# Editing a nanobody against a bacterial CENP-V/GFA protein

The starting design is a nanobody that rests all three of its binding loops, CDR1 to CDR3, on a bacterial CENP-V/GFA domain-containing protein.

Target: MHEGACHCGAVRLTLPSTPTVATACNCSLCRRIGGPWVYFPFGSVQITGHPEETAAYVWGDRTLRTVRCRHCGCVTHWEPLEITPGVKHGVHLANFDPALVAAVRVRRFDGADTWRFLDE

Starting binder: EVKLVESGGGLVQPGGSLRLSCAASGFTVSIKRMGWYRQTPGKQRDLVADINYKGKTNYGDSVKGRFTISRDNTKNTVYLQMNSLKPEDTAVYYCARIDRYGPGPYLYWGQGTQVTVSS

Backbone model:
Amino acid sequence: MHEGACHCGAVRLTLPSTPTVATACNCSLCRRIGGPWVYFPFGSVQITGHPEETAAYVWGDRTLRTVRCRHCGCVTHWEPLEITPGVKHGVHLANFDPALVAAVRVRRFDGADTWRFLDE
Amino acid sequence: EVKLVESGGGLVQPGGSLRLSCAASGFTVSIKRMGWYRQTPGKQRDLVADINYKGKTNYGDSVKGRFTISRDNTKNTVYLQMNSLKPEDTAVYYCARIDRYGPGPYLYWGQGTQVTVSS
Repeated sequence: MHEGACHCGAVRLTLPSTPTVATACNCSLCRRIGGPWVYFPFGSVQITGHPEETAAYVWGDRTLRTVRCRHCGCVTHWEPLEITPGVKHGVHLANFDPALVAAVRVRRFDGADTWRFLDE
Repeated sequence: EVKLVESGGGLVQPGGSLRLSCAASGFTVSIKRMGWYRQTPGKQRDLVADINYKGKTNYGDSVKGRFTISRDNTKNTVYLQMNSLKPEDTAVYYCARIDRYGPGPYLYWGQGTQVTVSS
């Protein structure tokens, strides 16, 4: 069981399983907020302090919102604006133990243009 | 409810032109990535063209220079102008709304429209 948090601790996340692969997206938003991202079925990550302690940002094609702690500013996750069966959400892995972050295989994703993985 | 209705398909001679239309309802086309895919029997649907919320376009290699994707936001409609048509372009053409949640796309499909290019 892997637990992460924003810097001040107001927003905490518990992963449902150990991630082995993460995505580094190059879109204009992601190059500013970093990553990498891991994905889980929406609702499978336990999150405390959201929505009470968070703020959201919607950009681009307006399919998702990024969520950050309103106190310390750390982006913790993103979530879909429309909830459909099987939809996933993304967790910002930098909020977790550096050992976990170092252990995952990172795939580079062209979110800025083609929406294809660059390493494949 | 997301709905996409294609029209404009038909029979055309090689070298001819067709314009496909995709009328959308249940969402605003201008803020989404929209695309056209095509499928021949026994094959997967292949990307033909897409257009993102900023109006940037991408094309499949076999249609680049011959096909143009565009949209009319006042009509909530996406178009595919197909010029210099070849028999290889014969397929069912599908309009799609393309959402992205994580590593794979989520696609909303129309019913499809047949394009047949024959001599």

Numbering runs sequentially along each chain, without an antibody scheme. The binder's CDR3 lies across a largely hydrophobic target surface that includes Tyr39, Trp78, Phe109 and Trp115, while CDR1 and CDR2 reach the target's Gly60–Arg62 loop and Asp113. All structures and outcomes here are computed predictions rather than measurements. Each variant is built on the best design so far, called the template.

## 1. I31L and R100W

Binder Ile31 in CDR1 touches target Arg62, and binder Arg100 in CDR3 lies against target Phe109 and Trp115. True or false: with I31L and R100W, predicted binding falls below the template's?

Result: True, and the template stays. The variant cannot be placed reliably on the target, so no contacts explain the loss.

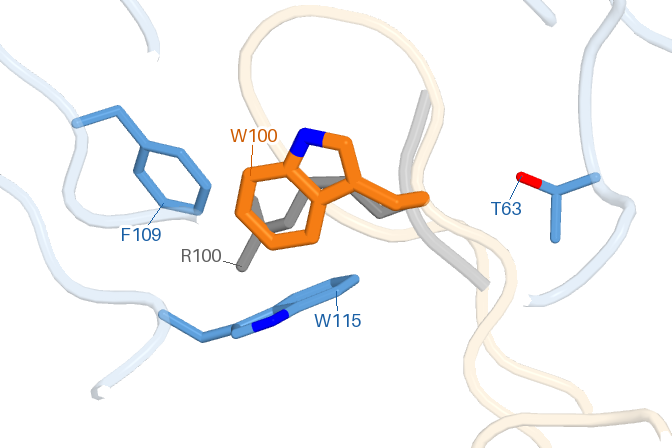
R100W near target Thr63, Phe109 and Trp115, with the old side chain gray, the new one orange and target residues blue. Dashes in these pictures mark polar contacts in a single prediction; some don't hold up in repeat predictions, and the text doesn't count them.

## 2. Y101L and Y106F

In CDR3, binder Tyr101 touches target Thr63, Trp78, Pro80 and Val87, and binder Tyr106 touches Val87. They hydrogen-bond to the target backbone at Thr63 and Gly86, respectively. Do Y101L and Y106F tighten or loosen the modelled complex?

Result: They tighten it, and this variant becomes the template. Both hydrogen bonds go, but Leu101 keeps the same packing partners and gains a backbone hydrogen bond with target Lys88. Phe106 rests on target Gly86 and Val87. Nonpolar packing may matter more here than the hydroxyl groups, though neither edit can be credited alone.

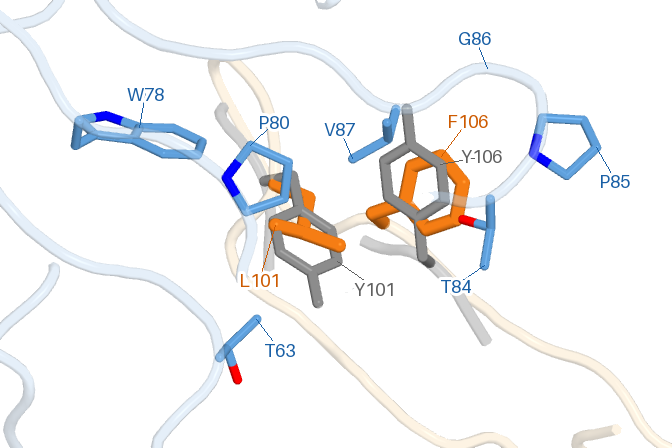
Y101L and Y106F near target Thr63, Trp78, Pro80, Gly86 and Val87.

## 3. Y53N and F106N

Binder Tyr53 in CDR2 covers target Gly60 and Asp61, while binder Phe106 covers target Gly86 and Val87. Following Y53N and F106N, how does predicted binding compare with the template's?

Result: It is worse. Neither asparagine holds a steady contact, and the Lys88 hydrogen bond disappears along with binder Arg97's salt bridge to target Glu82. The shorter polar side chains probably cannot replace the rings' packing.

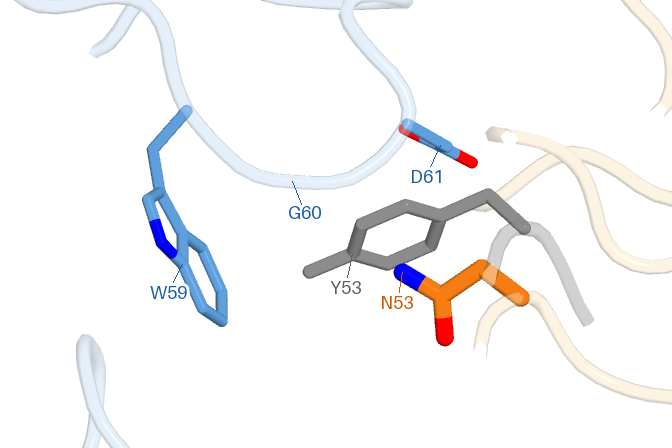
Y53N beside target Trp59, Gly60 and Asp61.

## 4. Y53L

The template still has Tyr53 against target Gly60 and Asp61. Does Y53L sacrifice predicted binding strength?

Result: No, predicted strength is about the same, and the template stays. Leucine covers the same residues, suggesting that nonpolar bulk can stand in for the ring. The links to target Glu82 and Lys88 are lost here too, without evident cost.

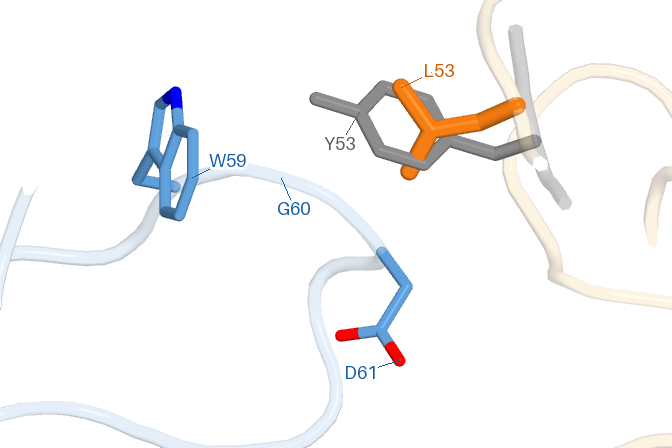
Y53L beside target Trp59, Gly60 and Asp61.

## 5. R100M and F106L

Binder Arg100 now touches target Cys25, Phe109 and Trp115 and hydrogen-bonds to Tyr39. Binder Phe106 sits on target Gly86 and Val87. True or false: with R100M and F106L, the binder is expected to bind less well?

Result: True, so both edits are dropped. Met100 touches target Trp115 and bonds through its backbone to Thr63, while Leu106 only grazes target Thr84. Reduced packing at either position may be responsible.

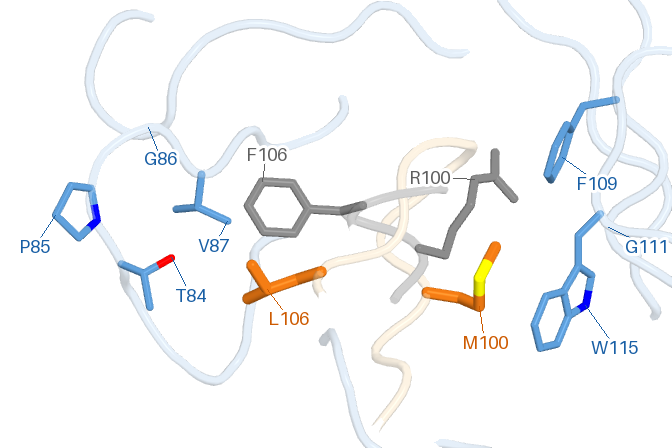
R100M and F106L near target Thr84, Val87, Phe109 and Trp115.

## 6. G102L

Binder Gly102 in CDR3 only brushes target Tyr39, Trp78 and Lys88. In the model, does G102L tighten or loosen the complex?

Result: It tightens the modelled complex and is carried forward. Leu102 nestles against target Tyr39, Phe109 and Trp115, probably filling aromatic-lined space that glycine leaves empty. Meanwhile, binder Arg33 leaves target Asp113 and Trp115 for a salt bridge with Asp61, and binder Lys56 loses its bridge to Asp113.

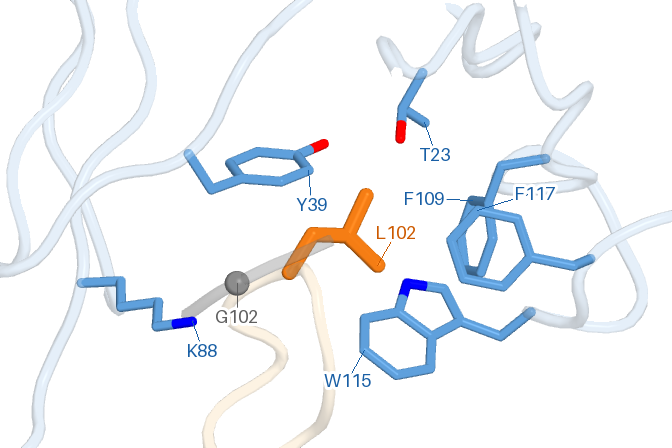
G102L among target Tyr39, Lys88, Phe109 and Trp115.

## 7. G104I and F106Q

In CDR3, binder Gly104 skims target Trp115, and binder Phe106 now rests on target Thr84. Following G104I and F106Q, how does the variant compare with the template?

Result: It is predicted to bind better and becomes the template. Gln106 keeps the Thr84 contact and adds a hydrogen bond to it, while Ile104 finds no lasting partner. The amide may suit the polar threonine, and replacing glycine may stiffen the loop, but these effects cannot be separated.

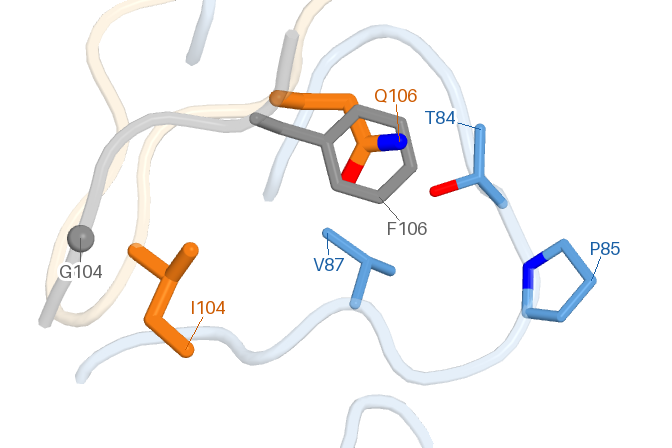
F106Q and G104I with target Thr84, Pro85 and Val87.

## 8. Q106L

Binder Gln106 both touches and hydrogen-bonds to target Thr84. Does Q106L give up binding strength in the model?

Result: No, modelled strength is roughly preserved, and the template keeps glutamine. Leucine touches Thr84 without the hydrogen bond, which suggests that this bond is dispensable.

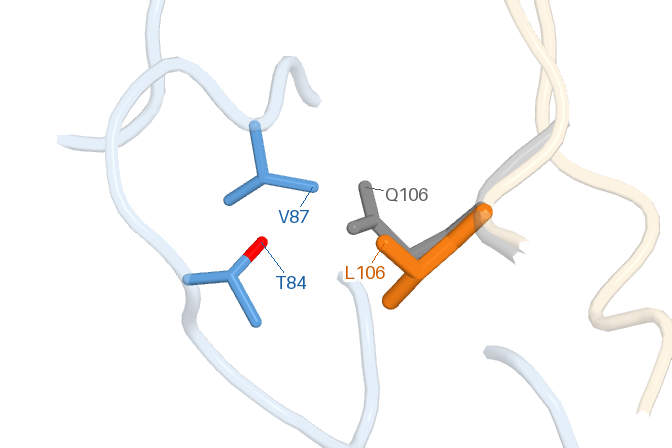
Q106L beside target Thr84 and Val87.

## 9. Y53N

Binder Tyr53 lies on target Gly60 and Asp61, and its backbone now hydrogen-bonds to Asp61. True or false: Y53N alone weakens predicted binding?

Result: True, so tyrosine stays. Asn53 keeps the Asp61 contacts but trades packing on Gly60 for a hydrogen bond to its backbone, and binder Arg33 no longer lies against Asp61. Since leucine is tolerated in an earlier template, surface coverage seems to matter more than an extra polar bond.

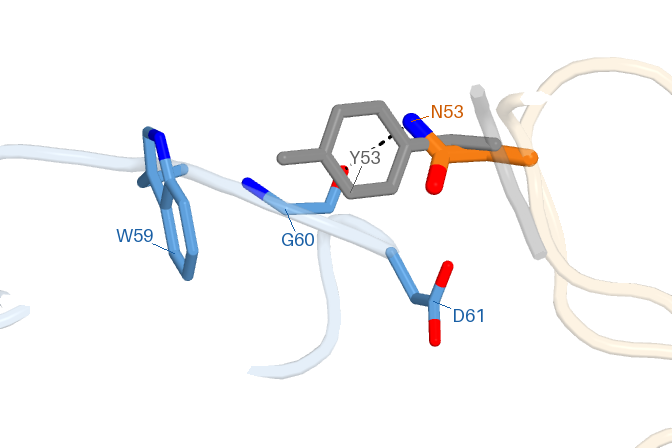
Y53N with target Trp59, Gly60 and Asp61.

## 10. K54R and L101Y

Binder Lys54 in CDR2 has no stable target partner, while binder Leu101 sits among target Thr63, Leu64, Trp78 and Pro80. Do K54R and L101Y tighten or loosen the computed complex?

Result: They loosen it and are discarded. Arg54 also lacks a partner, and Tyr101 exchanges target Leu64 for Val87. The larger ring may fit less snugly, although K54R could contribute.

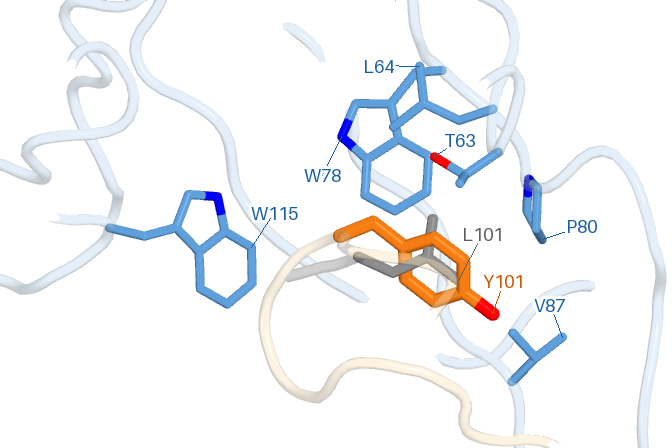
L101Y among target Thr63, Leu64, Trp78, Pro80 and Val87.

## 11. L101Y and L102T

Binder Leu101 occupies the patch around target Trp78, and binder Leu102 meets target Tyr39, Phe109 and Trp115. After L101Y and L102T, how does expected binding compare with the template's?

Result: It is far worse. Thr102 touches only target Trp78, Tyr101 trades target Thr63 for Val87, and binder Gln106 leaves target Thr84. A small polar residue probably serves the aromatic cluster poorly, though the edits may share the blame.

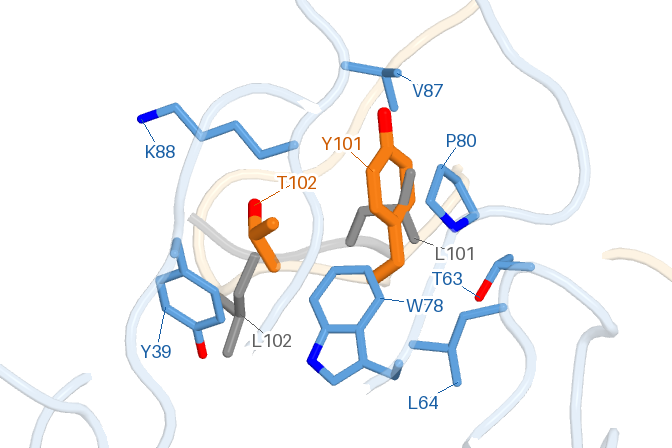
L101Y and L102T near target Tyr39, Leu64, Trp78 and Pro80.

## 12. L101Y and P103G

Binder Leu101 touches target Thr63, Leu64, Trp78 and Pro80, and binder Pro103 touches target Tyr39 and Lys88. Do L101Y and P103G cost predicted binding strength?

Result: No, it is about level, and the template stays. Tyr101 keeps all of leucine's partners and adds target Val87. The backbones of binder Leu102 and Gly103 hydrogen-bond to target Tyr39, while CDR1 loses contacts with target Asp61 and Arg62. Glycine's flexibility may help the loop accommodate tyrosine.

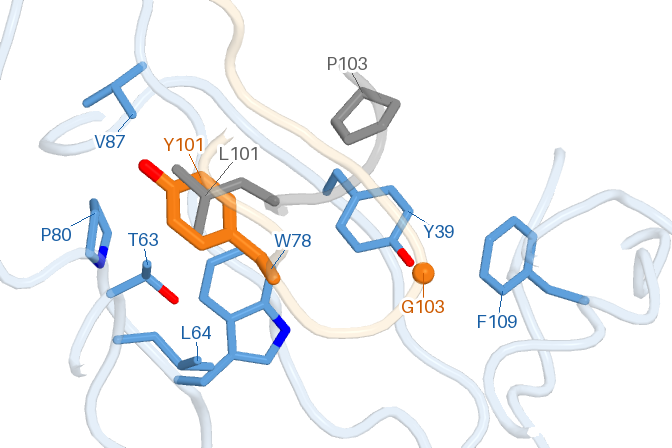
L101Y and P103G near target Tyr39, Thr63, Leu64 and Trp78.

## 13. Y53N and L102P

Binder Tyr53 covers target Gly60 and Asp61, and binder Leu102 contacts target Tyr39, Phe109 and Trp115. True or false: with Y53N and L102P, modelled binding falls short of the template's?

Result: True, by a large margin. Asn53 makes only a hydrogen bond to the Gly60 backbone, and Pro102 loses Phe109 while gaining target Leu64 and Trp78. The drop exceeds that of Y53N alone, so proline probably adds harm, perhaps by constraining the loop.

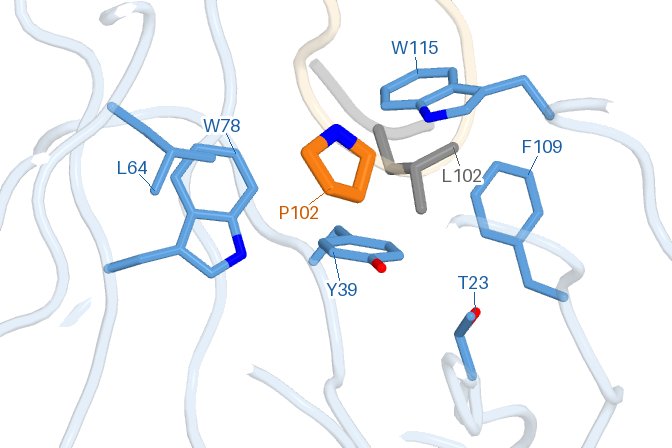
L102P among target Tyr39, Leu64, Trp78, Phe109 and Trp115.

## 14. R97T

Binder Arg97, at the start of CDR3, forms a salt bridge with target Glu82. Does R97T tighten or loosen the predicted complex?

Result: It loosens it greatly, so arginine stays. No reliable binding arrangement emerges. Losing the charge pair may contribute, but the Y53L variant loses it harmlessly, so arginine may also support the loop's shape.

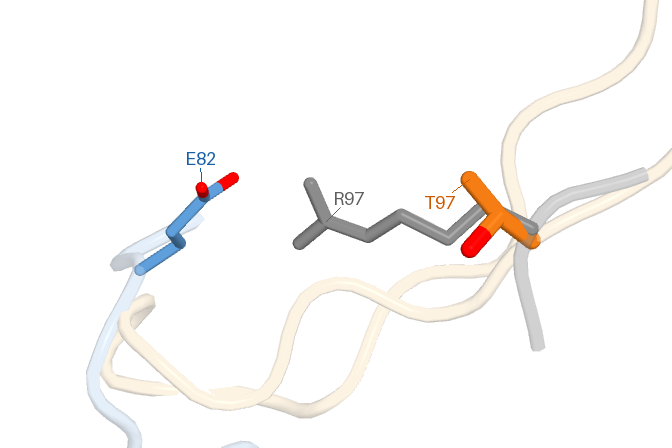
R97T near target Glu82, with the variant laid onto the template's pose.

## 15. N52D and L101Y

Binder Asn52 in CDR2 lightly touches target Asp61, and binder Leu101 sits by target Leu64 and Trp78. Following N52D and L101Y, how does computed binding compare with the template's?

Result: It is worse. Asp52 brings a negative charge close to Asp61, Tyr101 swaps Leu64 for target Val87, and binder Leu102 loses target Trp115. Repulsion and poorer packing are both plausible causes.

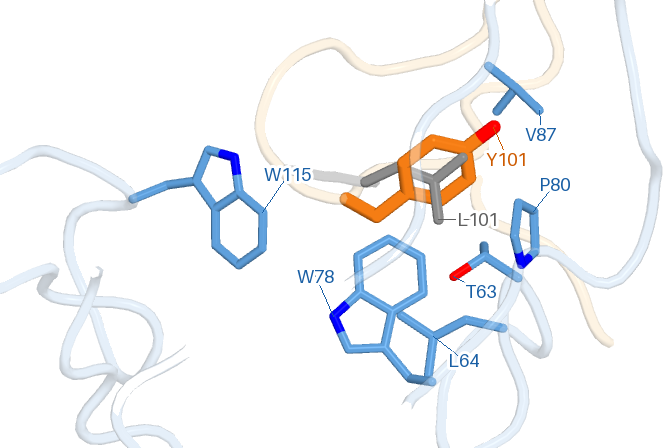
L101Y with target Leu64, Trp78, Val87 and Trp115.

## 16. K32H

Binder Lys32 in CDR1 hydrogen-bonds to the backbone of target Arg62. Does K32H sacrifice expected binding strength?

Result: Yes, and lysine stays. His32 leans on Arg62 and bonds to the target backbone at Asp61 instead, while binder Arg100 loses its backbone bond to target Thr63. Lysine's reach and positive charge may suit this loop better.

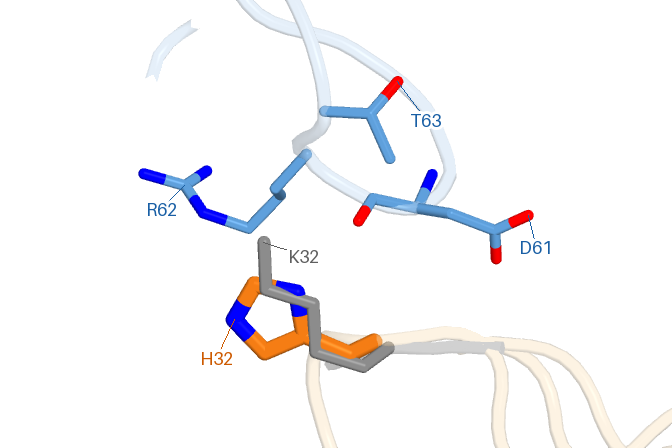
K32H beside target Asp61, Arg62 and Thr63.

## What the target wants from a binder

The best design is variant 7, which differs from the start by Y101L, G102L, G104I and Y106Q. It is predicted to bind far better than the starting design, with moderate confidence in the modelled interface.

Final binder: EVKLVESGGGLVQPGGSLRLSCAASGFTVSIKRMGWYRQTPGKQRDLVADINYKGKTNYGDSVKGRFTISRDNTKNTVYLQMNSLKPEDTAVYYCARIDRLLPIPQLYWGQGTQVTVSS

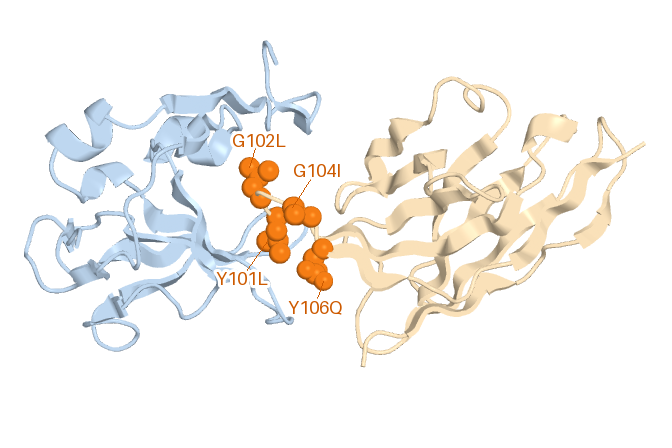
The whole final complex, with the target pale blue, the binder pale orange and side chains that differ from the start as orange spheres.

The predictions favor a hydrophobic center in CDR3. The clearest case is binder Leu102 against target Tyr39, Phe109 and Trp115. Binder Leu101 suits the patch around target Leu64 and Trp78, where tyrosine keeps pace only alongside P103G. Binder position 53 favors the bulk of tyrosine or leucine, and position 106 accepts glutamine or leucine in the final template.

Around this center, the predictions favor keeping binder Arg97 opposite target Glu82 and binder Lys32 at the backbone of target Arg62. Binder Arg100 is probably worth keeping too, though it is changed only in paired edits. They disfavor asparagine at binder position 53 and, on the weaker evidence of paired edits, threonine or proline at 102 and a negative charge at 52, beside target Asp61.